Interviewer: What is the target, and where does the binder sit?

Designer: It is a response regulator from Microvirga, possibly just one domain. The site is a mostly helical surface with adjoining loops. All structures and outcomes here come from computation, not experiment.

Interviewer: Here is the target: MDSTAPQGAQPTILVVETDANLRELIARTLGHAGYDAVLAPSGSGEAALDLISAADFDGLYCEVQLPGEVDGWEVGATFSFVWPDKPTVYASALAPGPPGRLRKGIFLHKPFGLDRLVTVFETSATAARARQALA

And the starting nanobody: QVQLQESGGGLVQPGGSLRLSCAASGFTFSDYPYRWYRQAPGEEREFVAFIVIKYGIINYADSVKGRFTISRDNGKNTLYLQMNSLKPEDTAVYFCVAEDYDGNESWGQGTQVTVSS

Numbering sequentially along each chain, what touches what?

Designer: The binder's Pro33, Arg35, Phe50, Val52 and Glu99 surround target Phe81. Its Lys54 and Tyr55 engage target Glu74, while Ile57 rests on target Ser53 and Tyr101 on target Ala77. This design is our first baseline.

Interviewer: Take valine in place of Pro33, tryptophan in place of Tyr34 and phenylalanine in place of Gly103. Better binder, worse or equivalent?

Designer: Far worse, by prediction. Pro33 lies against target Phe81, Tyr34 grazes it, and Gly103 brushes target Arg101. The variant has no reliable pose, so I cannot single out a substitution.

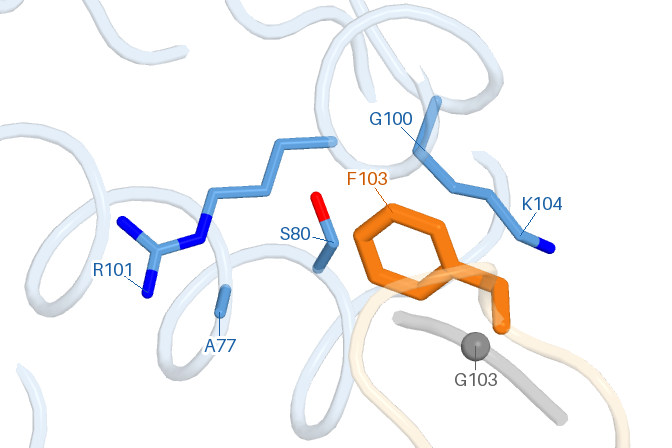
Phenylalanine in place of Gly103 near target Arg101 and Lys104, with the old side chain gray, the new orange and target residues blue. Here and below, any dashes link polar atoms that lie close in one sampled model; some don't hold up in repeat predictions, and the text doesn't count them.

Interviewer: How do phenylalanine in place of Ile51, serine in place of Val52 and leucine in place of Gly103 change binding?

Designer: They erode predicted binding severely, leaving no dependable pose. Serine may remove useful nonpolar contact between Val52 and target Phe81, but the other two changes could also be responsible.

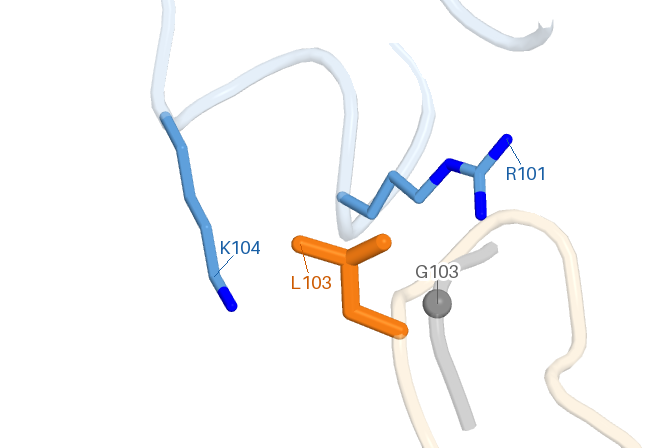
Leucine in place of Gly103, overlaid on the earlier pose, near target Arg101 and Lys104.

Interviewer: What is your estimate for tyrosine in place of Asn59?

Designer: It likely impairs binding greatly. Asn59, in CDR2, has no lasting target contact, yet the variant cannot be placed with confidence. The contacts don't explain it.

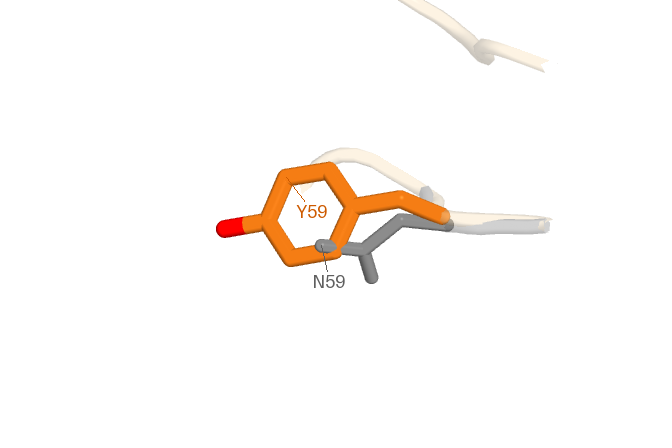
Tyrosine in place of Asn59, overlaid on the earlier pose, with no target residue close enough to draw.

Interviewer: Do methionine in place of Pro33, tyrosine in place of Asn59 and glutamine in place of Gly103 outperform the baseline?

Designer: Yes, in the prediction, and this becomes the baseline. The pose shifts, with Met33 against target Phe81 and Tyr59 making no stable contact. Where glycine only brushed the target, Gln103 lies along its Arg103 and hydrogen-bonds to its Lys104 backbone. The credit cannot yet be divided.

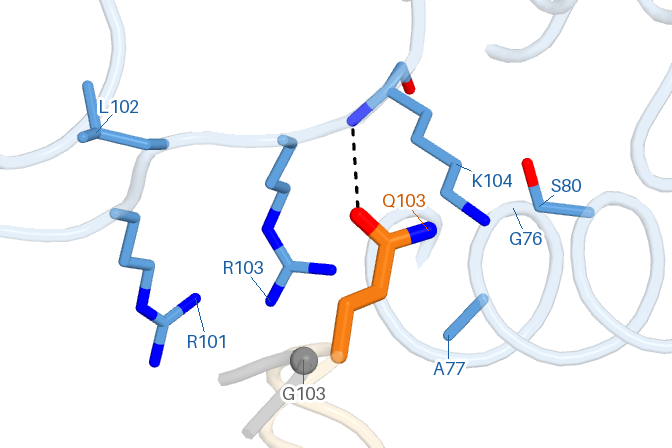
Glutamine in place of Gly103 beside target Ser80, Arg103 and Lys104.

Interviewer: How would you rate leucine in place of Ile51?

Designer: A much worse binder, as modelled. Ile51 only grazes target Phe81, and leucine loses even that. So small a loss hardly explains it; perhaps isoleucine's branching supports the shape of CDR2.

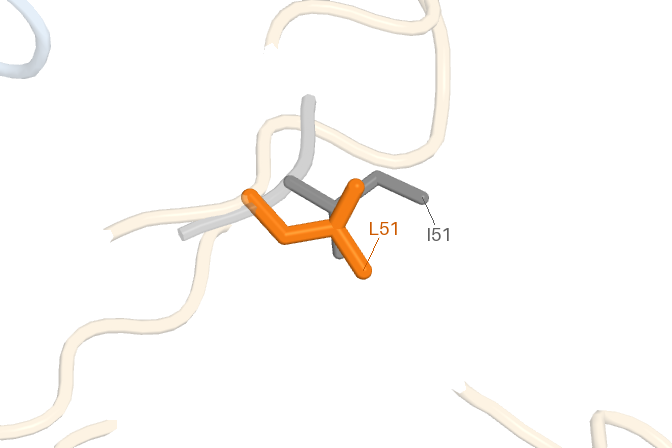
Leucine in place of Ile51, with no target residue within drawing range.

Interviewer: What does glycine in place of Gln103 do?

Designer: It weakens predicted binding. The hydrogen bond to target Lys104 disappears, and contact with target Arg103 dwindles. This single substitution suggests that glutamine's reach and amide group matter.

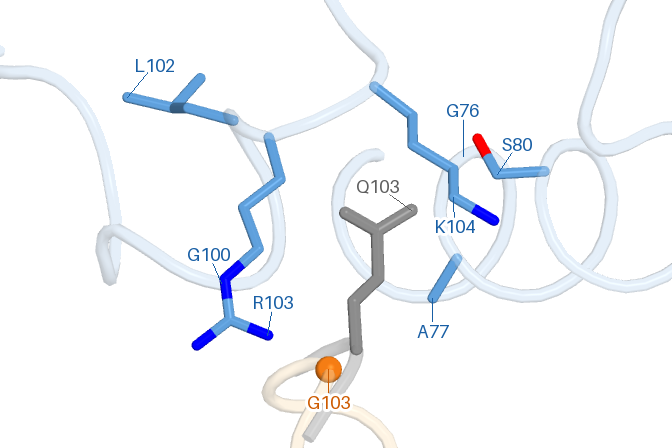
Glycine in place of Gln103 near target Leu102, Arg103 and Lys104.

Interviewer: Would phenylalanine in place of Met33, asparagine in place of Tyr101 and glutamate in place of Asp102 improve, impair or maintain binding?

Designer: They likely impair it badly, and no convincing pose emerges. In the baseline, Met33 meets target Phe81, Tyr101 covers target Glu74 and Ala77, and Asp102 skims the target's loop. A rigid ring at 33 or a lost ring at 101 could each be costly.

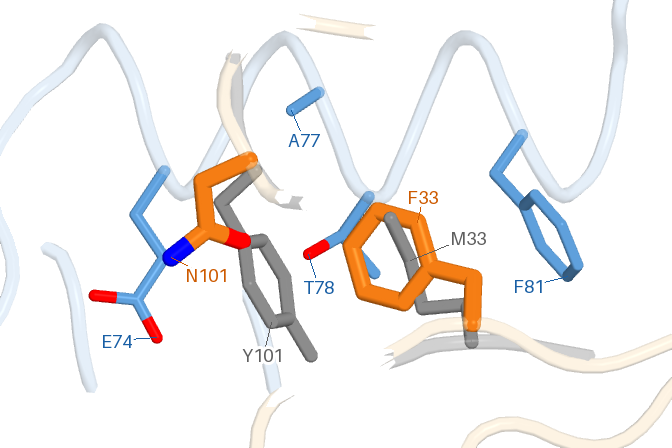
Phenylalanine in place of Met33 and asparagine in place of Tyr101, overlaid on the earlier pose, near target Glu74, Ala77 and Phe81.

Interviewer: Does arginine in place of Tyr32 beat the baseline?

Designer: No, predicted binding is on par, so the baseline stays. Neither side chain holds a target contact, which may be why this CDR1 position accepts a charge.

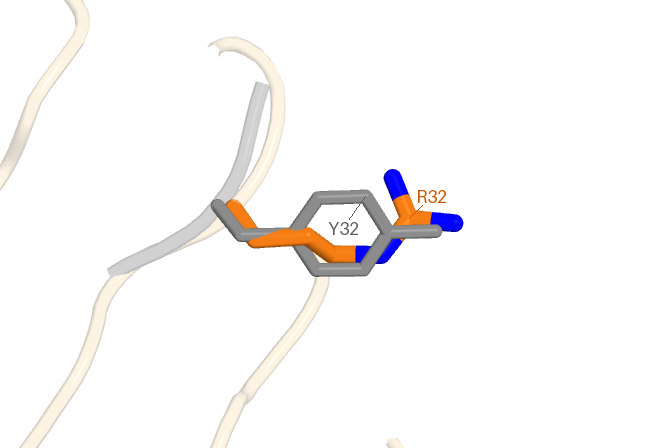
Arginine in place of Tyr32, with no target residue near enough to show.

Interviewer: Evaluate tyrosine in place of Phe50, threonine in place of Tyr59 and valine in place of Asp102.

Designer: A worse binder, by computation. Tyr50 keeps the contacts with target Phe81 and Val82, position 59 stays unengaged, and Val102 only skims the target's loop, as aspartate did. The added hydroxyl at 50 may suit that nonpolar patch poorly, but it is not tested alone.

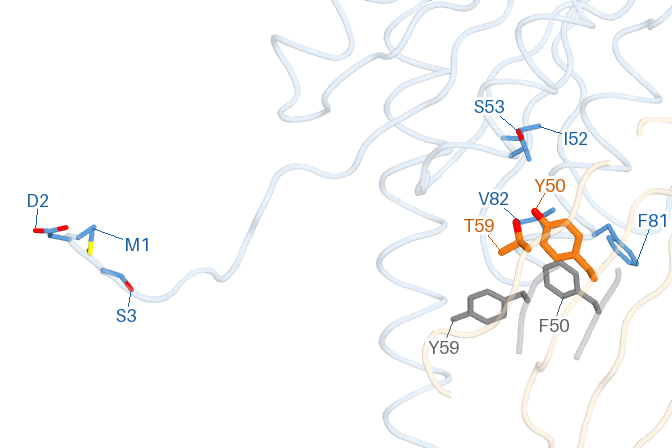
Tyrosine in place of Phe50 and threonine in place of Tyr59, with target Ser53, Phe81 and Val82.

Interviewer: How does tryptophan in place of Glu99 affect binding?

Designer: It erodes binding in the model. Glutamate lies against target Phe81; tryptophan keeps that contact and adds target Ser80 and Lys104. The extra contact brings no gain, perhaps because the bulky ring fits awkwardly.

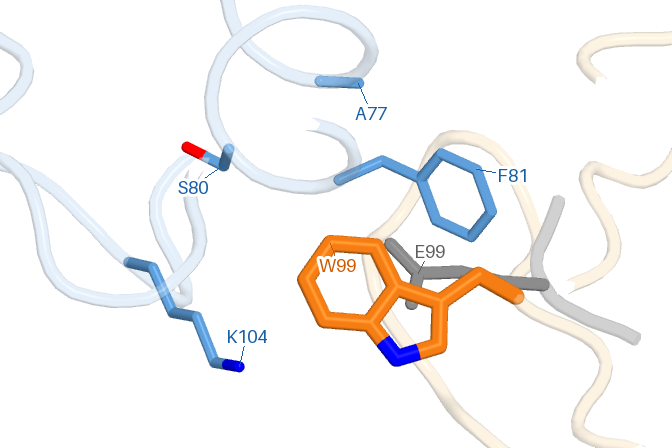
Tryptophan in place of Glu99 beside target Ser80, Phe81 and Lys104.

Interviewer: What do you expect from isoleucine in place of Tyr59, methionine in place of Glu99 and glutamine in place of Tyr101?

Designer: Probably much weaker binding, with no trustworthy pose. Two of these alter CDR3 residues that touch target Phe81, Glu74 and Ala77. Replacing Tyr101 again accompanies a large loss, though again alongside other changes.

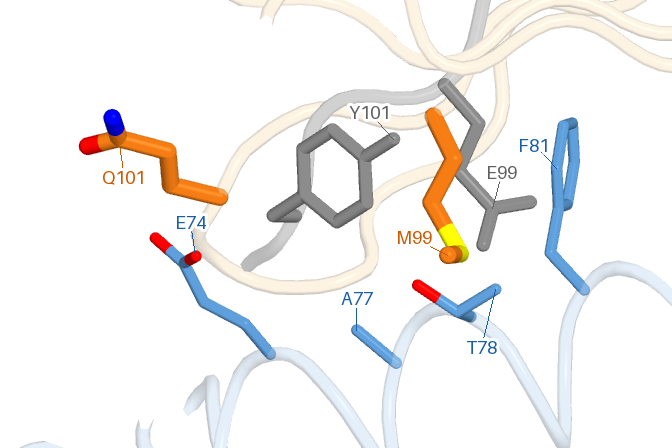
Glutamine in place of Tyr101 and methionine in place of Glu99 near target Glu74, Ala77 and Phe81.

Interviewer: Do arginine in place of Lys54, threonine in place of Tyr55 and lysine in place of Tyr101 surpass the baseline?

Designer: No, they are predicted to fall far short, without a credible pose. Lys54 forms a salt bridge with target Glu74, and Tyr55 hydrogen-bonds to it while leaning on target Leu49. Arginine keeps the charge, but threonine lacks tyrosine's reach. With Tyr101 also gone, the cause stays uncertain.

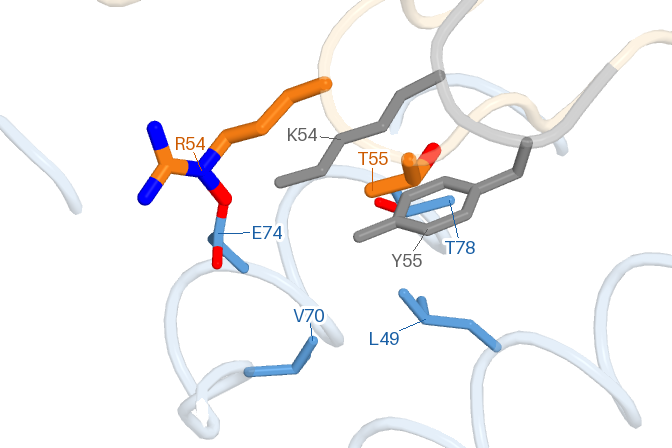
Threonine in place of Tyr55 and arginine in place of Lys54 near target Leu49 and Glu74.

Interviewer: Consider arginine in place of Tyr32, asparagine in place of Tyr59 and glycine in place of Gln103. Better, worse or equivalent?

Designer: A better binder, as computed, and the new baseline. Positions 32 and 59 make no stable contact before or after, and 103 loses its contacts, so the interface doesn't explain the gain. Separately, Arg32 is neutral and Gly103 unfavorable, which hints at Asn59 without isolating it.

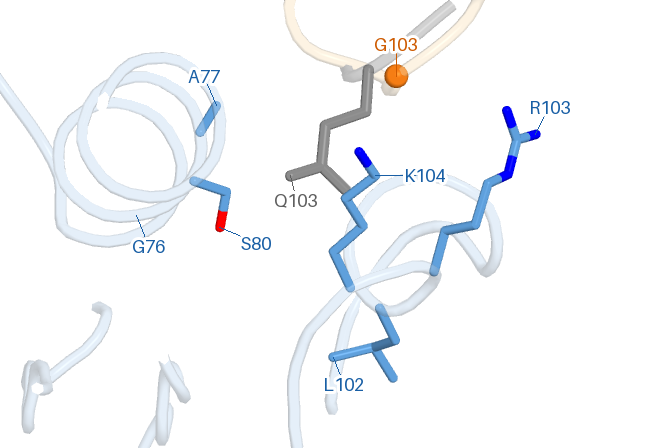
Glycine in place of Gln103, shown with target Ser80, Arg103 and Lys104.

Interviewer: And how does glutamine in place of Gly103 change binding now?

Designer: It boosts predicted binding, and we carry it forward. Glycine makes no lasting contact, whereas glutamine hydrogen-bonds to the backbone of target Arg103 and Lys104. An amide is a natural partner for exposed loop backbone.

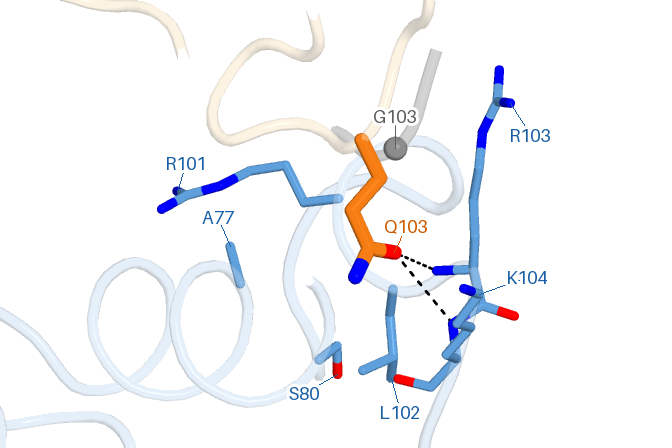
Glutamine in place of Gly103 near target Arg101, Arg103 and Lys104.

Interviewer: What is your estimate for glutamine in place of Met33?

Designer: It likely impairs binding sharply. Both residues touch target Phe81 and are similar in length, so I infer that a polar amide suits the aromatic ring less than methionine's nonpolar side chain.

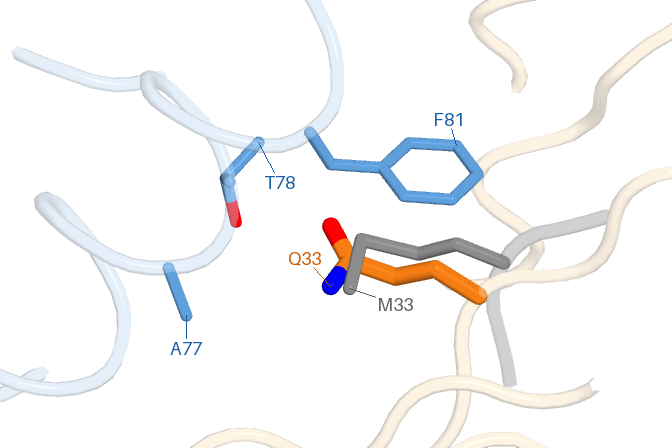
Glutamine in place of Met33 beside target Ala77, Thr78 and Phe81.

Interviewer: Does glutamate in place of Met33 outperform the baseline?

Designer: No, it is predicted to do far worse, and the pose becomes unreliable. Burying a charge where methionine meets target Phe81 is probably costly.

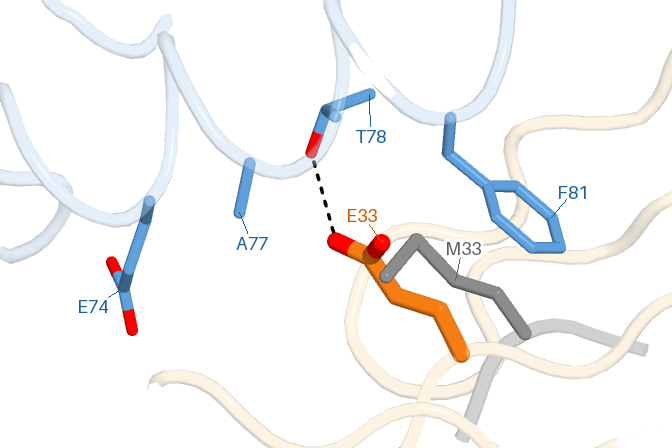
Glutamate in place of Met33 near target Glu74, Thr78 and Phe81.

Interviewer: Which design is best overall?

Designer: The one with arginine in place of Tyr32, methionine in place of Pro33 and glutamine in place of Gly103. It is predicted to bind far better than the start, with a confidently modelled interface.

Its sequence is: QVQLQESGGGLVQPGGSLRLSCAASGFTFSDRMYRWYRQAPGEEREFVAFIVIKYGIINYADSVKGRFTISRDNGKNTLYLQMNSLKPEDTAVYFCVAEDYDQNESWGQGTQVTVSS

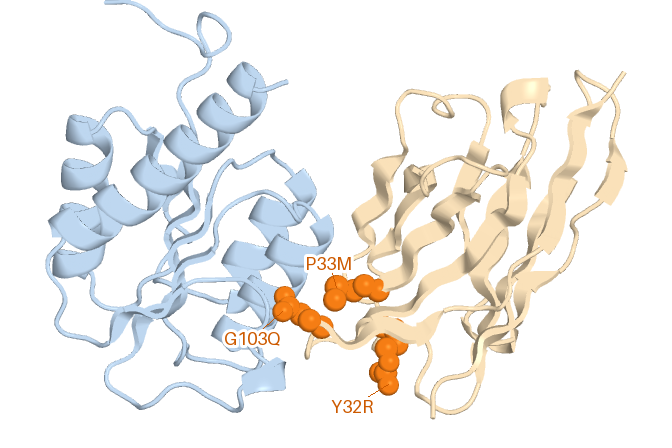
The final complex, with the target pale blue, the binder pale orange and side chains that differ from the start as orange spheres.

Interviewer: So what does this target want from a binder?

Designer: The predictions favor enclosing target Phe81 with nonpolar Met33, Phe50 and Val52, alongside Glu99 and Arg35, which hydrogen-bonds to that residue's backbone. The best design also keeps positive Lys54 and the Tyr55 hydroxyl at target Glu74, Ile57 against target Ser53 and Val82, and aromatic Tyr101 over target Ala77, though none of these four is tested alone. Glutamine at binder position 103 is favored for reaching the target's loop backbone.

The predictions disfavor glutamine or glutamate at 33, tryptophan at 99 and leucine at 51. Asparagine looks the safer choice at 59, although tyrosine's effect there depends on the accompanying substitutions.